# Minibinder edits at the AfsQ1 interface

The target is transcriptional regulatory protein AfsQ1, from unclassified Bacteroidota.

Target sequence: MKNKGYKLLIVDDEPEIGELLTYNFRKRGFDVMTAANGFSGMKTLEQFLPDVIILDIMMPFVNGINMCKEIKNDPRFKHIPVLFLSATNNDELINAAKEAGGMKFISKPIHLNLLIDMVVKMQQQDHQDVA

Starting binder: SLYIKKEDLEKMSREEKIKMFREMLREVEGDERFRPYVEKFKEYLERLEKEDSEELEDKAFELVLKILEEYFKEFRKQ

In silico complex, binder last:
Amino acid sequence: MKNKGYKLLIVDDEPEIGELLTYNFRKRGFDVMTAANGFSGMKTLEQFLPDVIILDIMMPFVNGINMCKEIKNDPRFKHIPVLFLSATNNDELINAAKEAGGMKFISKPIHLNLLIDMVVKMQQQDHQDVA
Amino acid sequence: SLYIKKEDLEKMSREEKIKMFREMLREVEGDERFRPYVEKFKEYLERLEKEDSEELEDKAFELVLKILEEYFKEFRKQ
């Protein structure tokens, strides 16, 4: 199926977030992997090669801002869009996310339908090949 | 800095520190690259579960930083 090939990596240390997003995106044909921290996220990134990353900011070992910086400094992965999730929503954090190369900043609690629509729209744009 | 800092560790409770060390052990236990660190890490963690020791916490944390540093050196070479 068209959606079966679109790969989503979710990096968040709250198991309920990973479960909720996995269920909803797999139901829509996404291939989904989760990681509970930035270190595990980096290891998963190398093997899974996702098309989009949803990334929590506050995590042990390697926080999301620094994980994004590593991704964007690497020619293998810098093209992968990163959508940040954060329980804290202040200008300083939003600016740091943008400077790290994040595409979007999304506040927790997650507005699930908005997040799904955003990611599905990105998938549709990627599947529209140049004629 | 890229990684968790000593300052972050100092803000954590004992239970939070031990949970973090268990999480790192779980991440590297099956990874042959880190086998020498795993044995030492298991020793420190077992002792930390029995006694409060800032020295052992610092040693365990130094291993966390070394594991992260070595991983990212390899990552960037790819």
């Amino acid at each position: 199926m068209k959606n079966k090939g679109y790969k989503l990596l979710i990096v968040d240390d709250e198991p309920e977030i990973g479960e909720l997003l996995t269920y909803n995106f797999r139901k829509r044909g996404f291939d989904v992997m989760t990681a509970a921290n930035g270190f595990s996220g980096m290891k998963t990134l190398e093997q899974f090669l996702p098309d989009v990353i949803i990334l929590d900011i506050m995590m042990p070992f390697v926080n999301g801002i620094n994980m994004c910086k590593e991704i964007k400094n690497d020619p293998r992965f810098k093209h992968i869009p990163v959508l940040f999730l954060s329980a804290t929503n202040n200008d300083e954090l939003i600016n740091a996310a943008k400077e790290a190369g994040g595409m979007k900043f999304i506040s927790k609690p997650i507005h699930l339908n908005l997040l799904i629509d955003m990611v599905v729209k990105m998938q549709q744009q990627d599947h529209q090949d140049v004629a | 800095s890229l990684y968790i800092k000593k300052e972050d560790l100092e803000k954590m409770s004992r239970e939070e520190k031990i949970k973090m060390f268990r999480e790192m052990l779980r991440e590297v236990e099956g990874d042959e690259r880190f086998r020498p660190y795993v044995e030492k890490f298991k020793e420190y963690l077992e002792r930390l579960e029995k006694e409060d020791s800032e020295e052992l916490e610092d040693k365990a944390f130094e291993l966390v930083l070394k594991i992260l540093e070595e991983y990212f050196k390899e990552f960037r070479k790819q």

All structures and effects on binding described here are computational predictions, not measurements.

## Helix 4 and the contacts around target F61

Under F75V, predicted binding is severely impaired relative to the starting design. Binder F75, on helix 4, rests against target M42, E46, D74 and F77 and makes a backbone hydrogen bond to target R76. The mutant cannot be placed reliably on the target. Valine may be too short for this patch, and its β-branched shape suits a helix poorly.

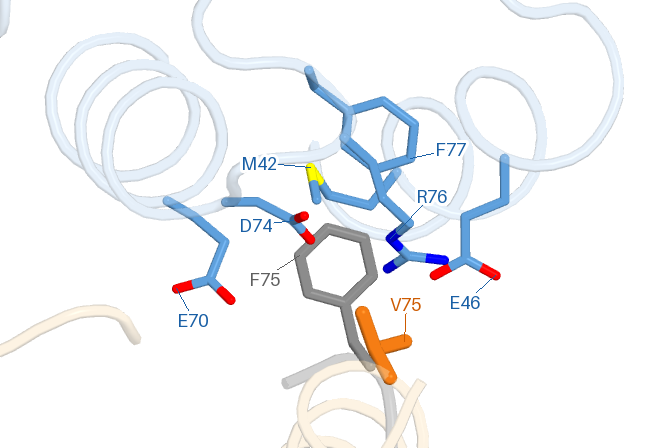
F75V beside target M42, E46, D74 and F77, with the old side chain in gray, the new one in orange and target residues in blue. Throughout, dashed lines are the polar contacts of just the one model drawn; the text counts only contacts that most of the models share.

With E23L and M24L, modelled affinity falls sharply. Both helix 2 residues originally touch target F61, while E23 also hydrogen-bonds to target N37 and M24 meets target F39. No dependable pose remains. Leucine cannot supply that hydrogen bond and is less flexible than methionine, so either edit could be responsible.

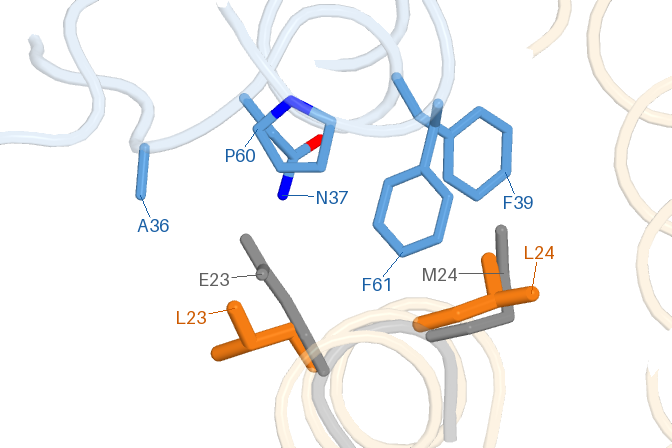
E23L and M24L, overlaid on the earlier design's pose, near target N37, F39 and F61.

The predicted outcome for I4S with I67Y is a heavy loss. Binder I4 lies against target F61 and bonds with it backbone to backbone, while binder I67 contacts target F39. The mutant's placement is uncertain. Serine may offer too little nonpolar surface, or tyrosine too much bulk.

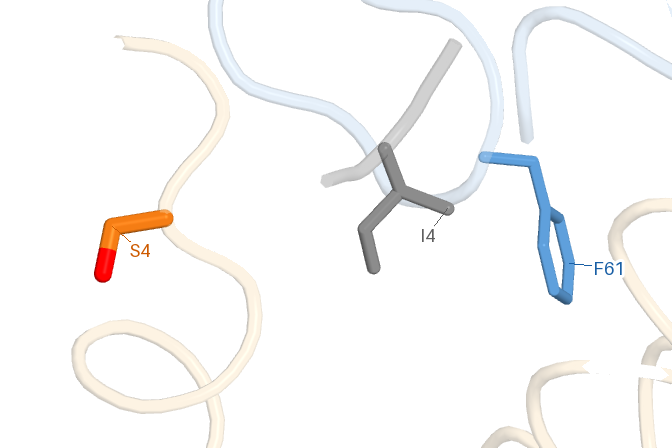
I4S next to target F61.

M20Q with R76H is computed to bind much more weakly. Binder Q20 keeps target F61 and adds target P60, but nearby binder E23 and E27 lose their hydrogen bonds to target N37. At binder position 76, a salt bridge to target E70 gives way to a hydrogen bond and packing. Both a polar amide on a nonpolar patch and the lost charge pair are plausible costs.

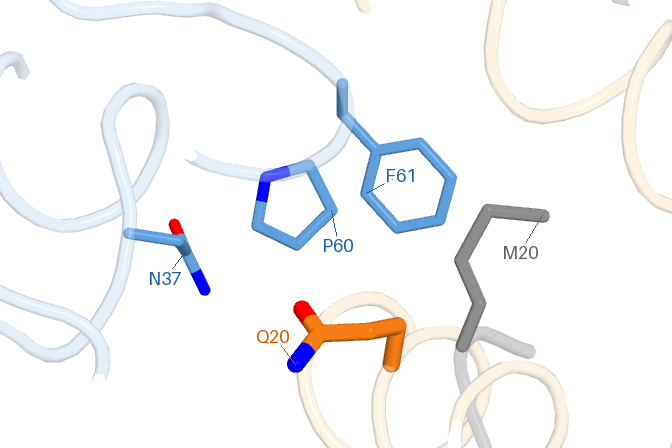
M20Q near target N37, P60 and F61.

## The N-terminal loop and the middle of helix 4

When L2M is introduced, the modelled complex is tighter, and this mutant becomes the current lead. Like leucine, methionine touches target N66 and E70 and makes a backbone hydrogen bond to N66. Its flexible chain may fit more comfortably, but these unchanged contacts do not explain the gain.

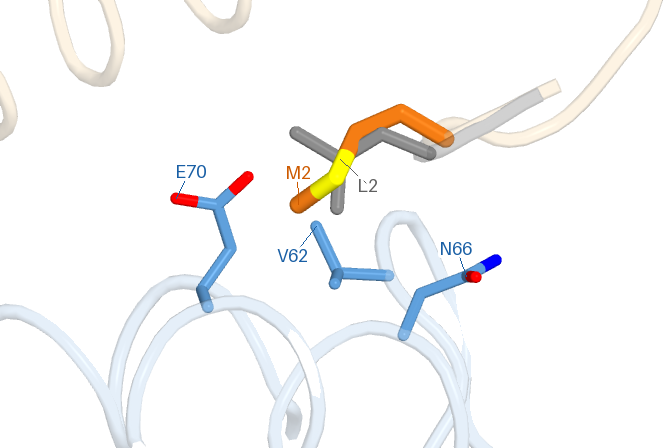
L2M beside target V62, N66 and E70.

The mutant carrying M2Q and E27F is expected to lose a great deal of affinity. In the current lead, E27 hydrogen-bonds to target N37 and S40 and forms a salt bridge with target K43, none of which a phenyl ring can do. Glutamine meanwhile makes the contact at binder position 2 more polar. No convincing pose emerges, and either edit may contribute.

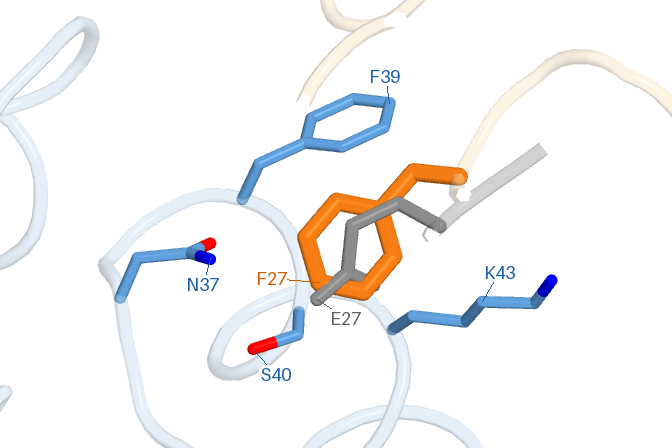
E27F among target N37, F39, S40 and K43.

Predicted binding under Y3D and L68V is badly impaired. Binder L68 sits against target F39 and F61, whereas valine only grazes F39 and V62. Binder position 3 makes slight contact either way, but its neighbours M2 and I4 lose their backbone hydrogen bonds to the target. Thinner packing and a disturbed loop probably outweigh the new contacts, which include a salt bridge from binder D31 to target K43.

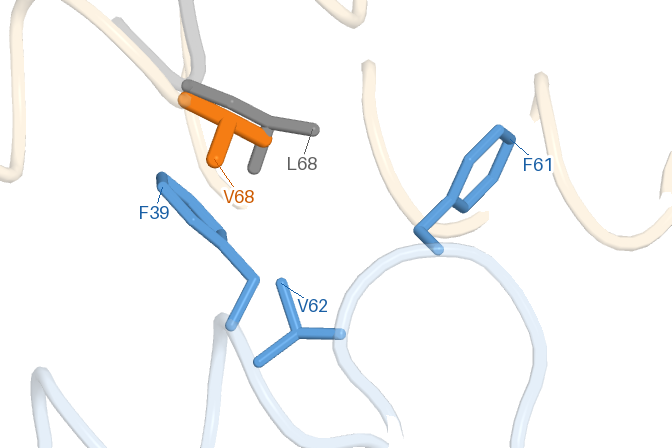
L68V near target F39, F61 and V62.

With L68D alone, computed affinity drops far below that of the current lead. The leucine against target F39 and F61 becomes a short, charged residue, and the binder has no reliable placement. Burying a carboxylate beside these aromatic rings is probably too costly.

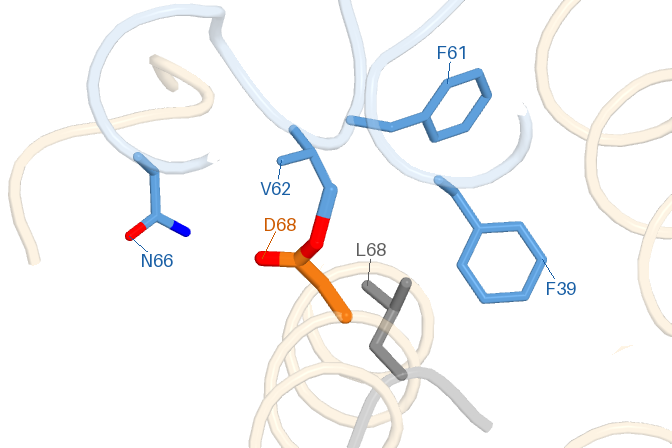
L68D with target F39, F61, V62 and N66.

For L68Y with F72W, the predicted result is a large loss. Binder F72 normally contacts target M42, V62 and E70, one helical turn from where L68 meets the target's phenylalanines. Both replacements are bulkier, so crowding is possible, though there is no trustworthy pose to confirm it.

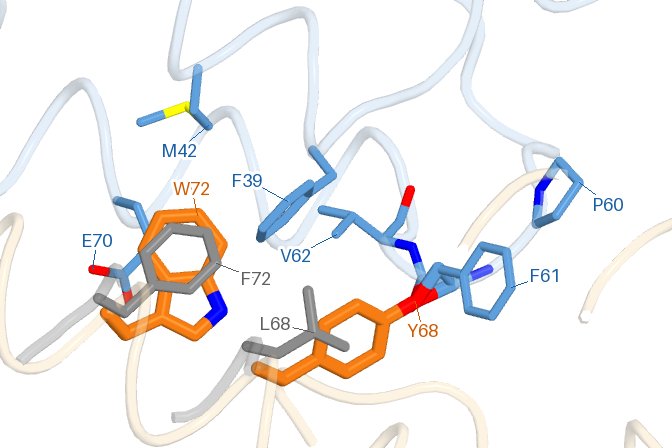
L68Y and F72W facing target F39, M42, F61, V62 and E70.

## The polar edge at target N37, K43 and E46

M20L with E27D is computed to bind more tightly, and both edits join L2M in the current lead. Binder L20 reaches target P60 as well as F61. The shorter D27 keeps its hydrogen bond to target N37 but gives up target S40 and the salt bridge to target K43. Binder D31 now pairs with that lysine, and binder F34 meets target F39. The gain could reflect added packing, the rearranged charge pair or both.

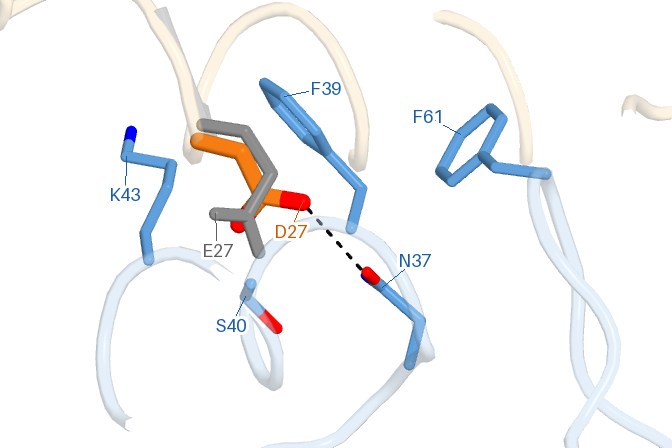
E27D beside target N37, F39, S40 and K43.

When E23R and F75L are introduced, the predicted complex is about as tight as before, and neither edit is kept. Binder R23 still touches target F61 but lacks the hydrogen bond to target N37. Of the phenylalanine's partners, L75 retains only target E46. New contacts, including a salt bridge from binder R33 to target E46, may compensate.

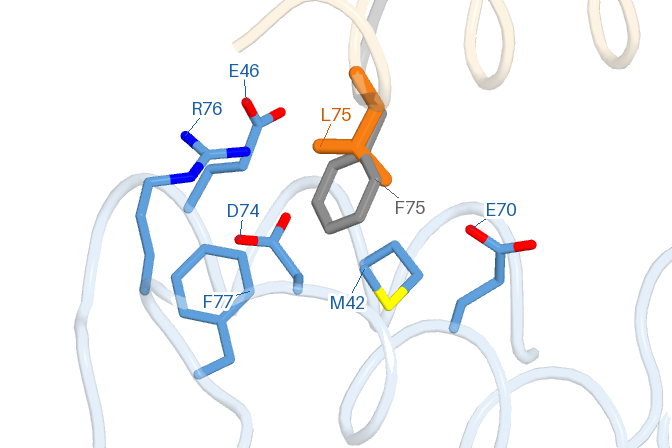
F75L near target M42, E46, D74 and F77.

The D31G mutant is expected to lose much of its affinity. The edit removes the binder loop's salt bridge to target K43, and the docking becomes uncertain. That charge pair probably matters, although glycine could also make the loop too flexible.

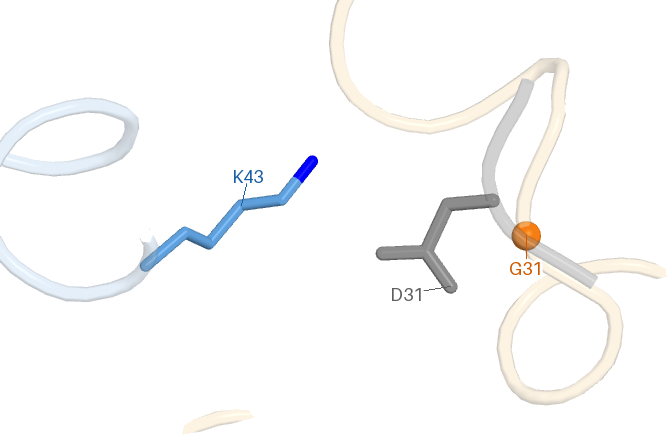
D31G opposite target K43.

## Around target F61, V62 and E70

Under Y3F and E70K, predicted binding improves, and both edits enter the current lead. Binder Y3 only brushes target F61 and V62, whereas F3 settles against V62, perhaps helped by losing the hydroxyl. Binder Y71 also gains packing with target E46. Binder position 70 has no consistent target contact before or after, but an indirect effect of its charge reversal cannot be excluded.

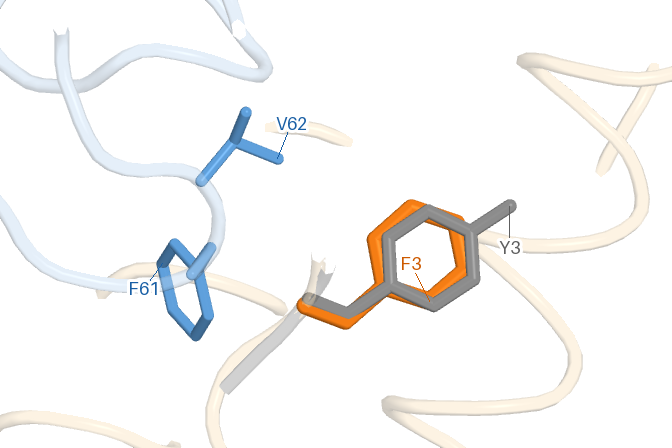
Y3F beside target F61 and V62.

With E23P, modelled affinity decreases steeply. Binder E23 hydrogen-bonds to target N37 and leans on target F61, while proline scarcely reaches N37. Proline also lacks a backbone amide hydrogen and may distort helix 2. Contacts gained elsewhere do not make up the difference.

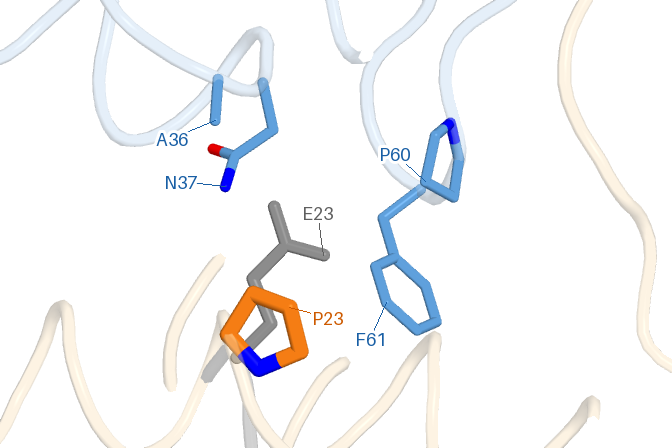
E23P near target A36, N37, P60 and F61.

The predicted outcome for M2F with R76E is a major loss against the current lead. Binder F2 keeps the methionine's contacts and adds target V62. At binder position 76, the salt bridge to target E70 becomes a close approach of two negative charges. Repulsion is a likely cause, though this mutant does not isolate it.

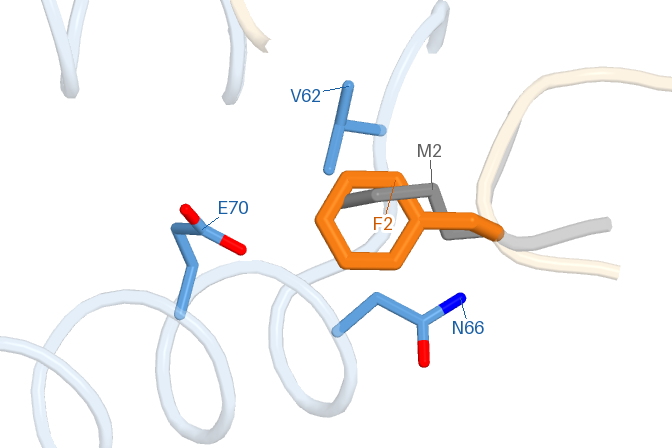
M2F beside target V62, N66 and E70.

M2F with F75L leaves computed binding about the same, so the current lead stands. Binder F2 again adds target V62, while L75 trades the phenylalanine's broad patch for target E46 and E70. The edits may be individually neutral or may offset each other. That M2F is tolerated here points further toward R76E as the problem in the previous mutant.

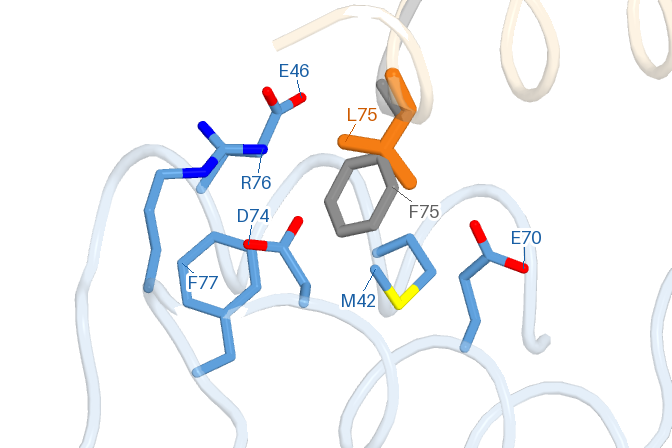
F75L with target M42, E46, E70 and F77.

When F3M and E23T are introduced, the modelled complex is weaker. Binder position 3 leaves target V62 and only skims target F61. Binder T23 keeps its contact with F61 but loses the hydrogen bond to target N37, perhaps because it is too short. Either loss could account for the result.

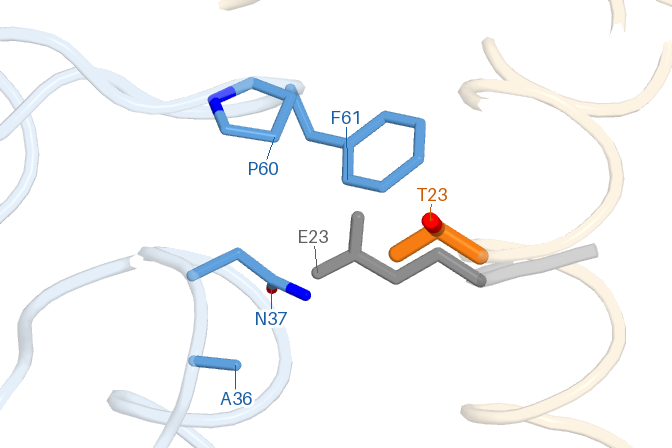
E23T near target N37, P60 and F61.

## The whole interface

The best design carries L2M, Y3F, M20L, E27D and E70K. It is predicted to bind far better than the starting design, and its interface is modelled with confidence.

Final binder: SMFIKKEDLEKMSREEKIKLFREMLRDVEGDERFRPYVEKFKEYLERLEKEDSEELEDKAFELVLKILEKYFKEFRKQ

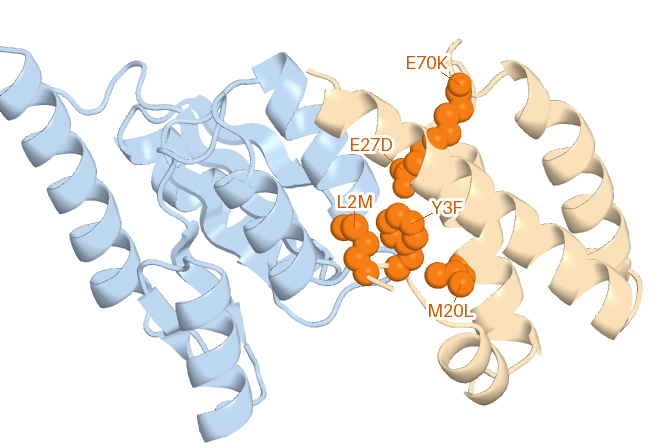
The final complex, with the target in pale blue, the binder in pale orange and side chains that differ from the start as orange spheres.

The predictions favor a nonpolar core over target F39 and F61, supplied by binder I4, L20, M24, V28, F34, V64, I67 and L68. Binder Y71, F72 and F75 extend it around target M42. Position 75 tolerates leucine in the pairings tried, but valine fares poorly. In the N-terminal loop, the favored design has methionine at 2 and phenylalanine at 3, with backbone hydrogen bonds to target N66 and F61 intact.

Around this core, the predictions favor complementary polar groups: acidic residues at binder 23 and 27 for target N37, aspartate at 31 for target K43, and arginine at 76 for target E70. They argue against aspartate at binder 68, proline at 23 and glycine at 31. Less directly, the paired edits suggest avoiding a smaller or bulkier residue at binder 68, polar replacements in the core, and a negative charge facing target E70.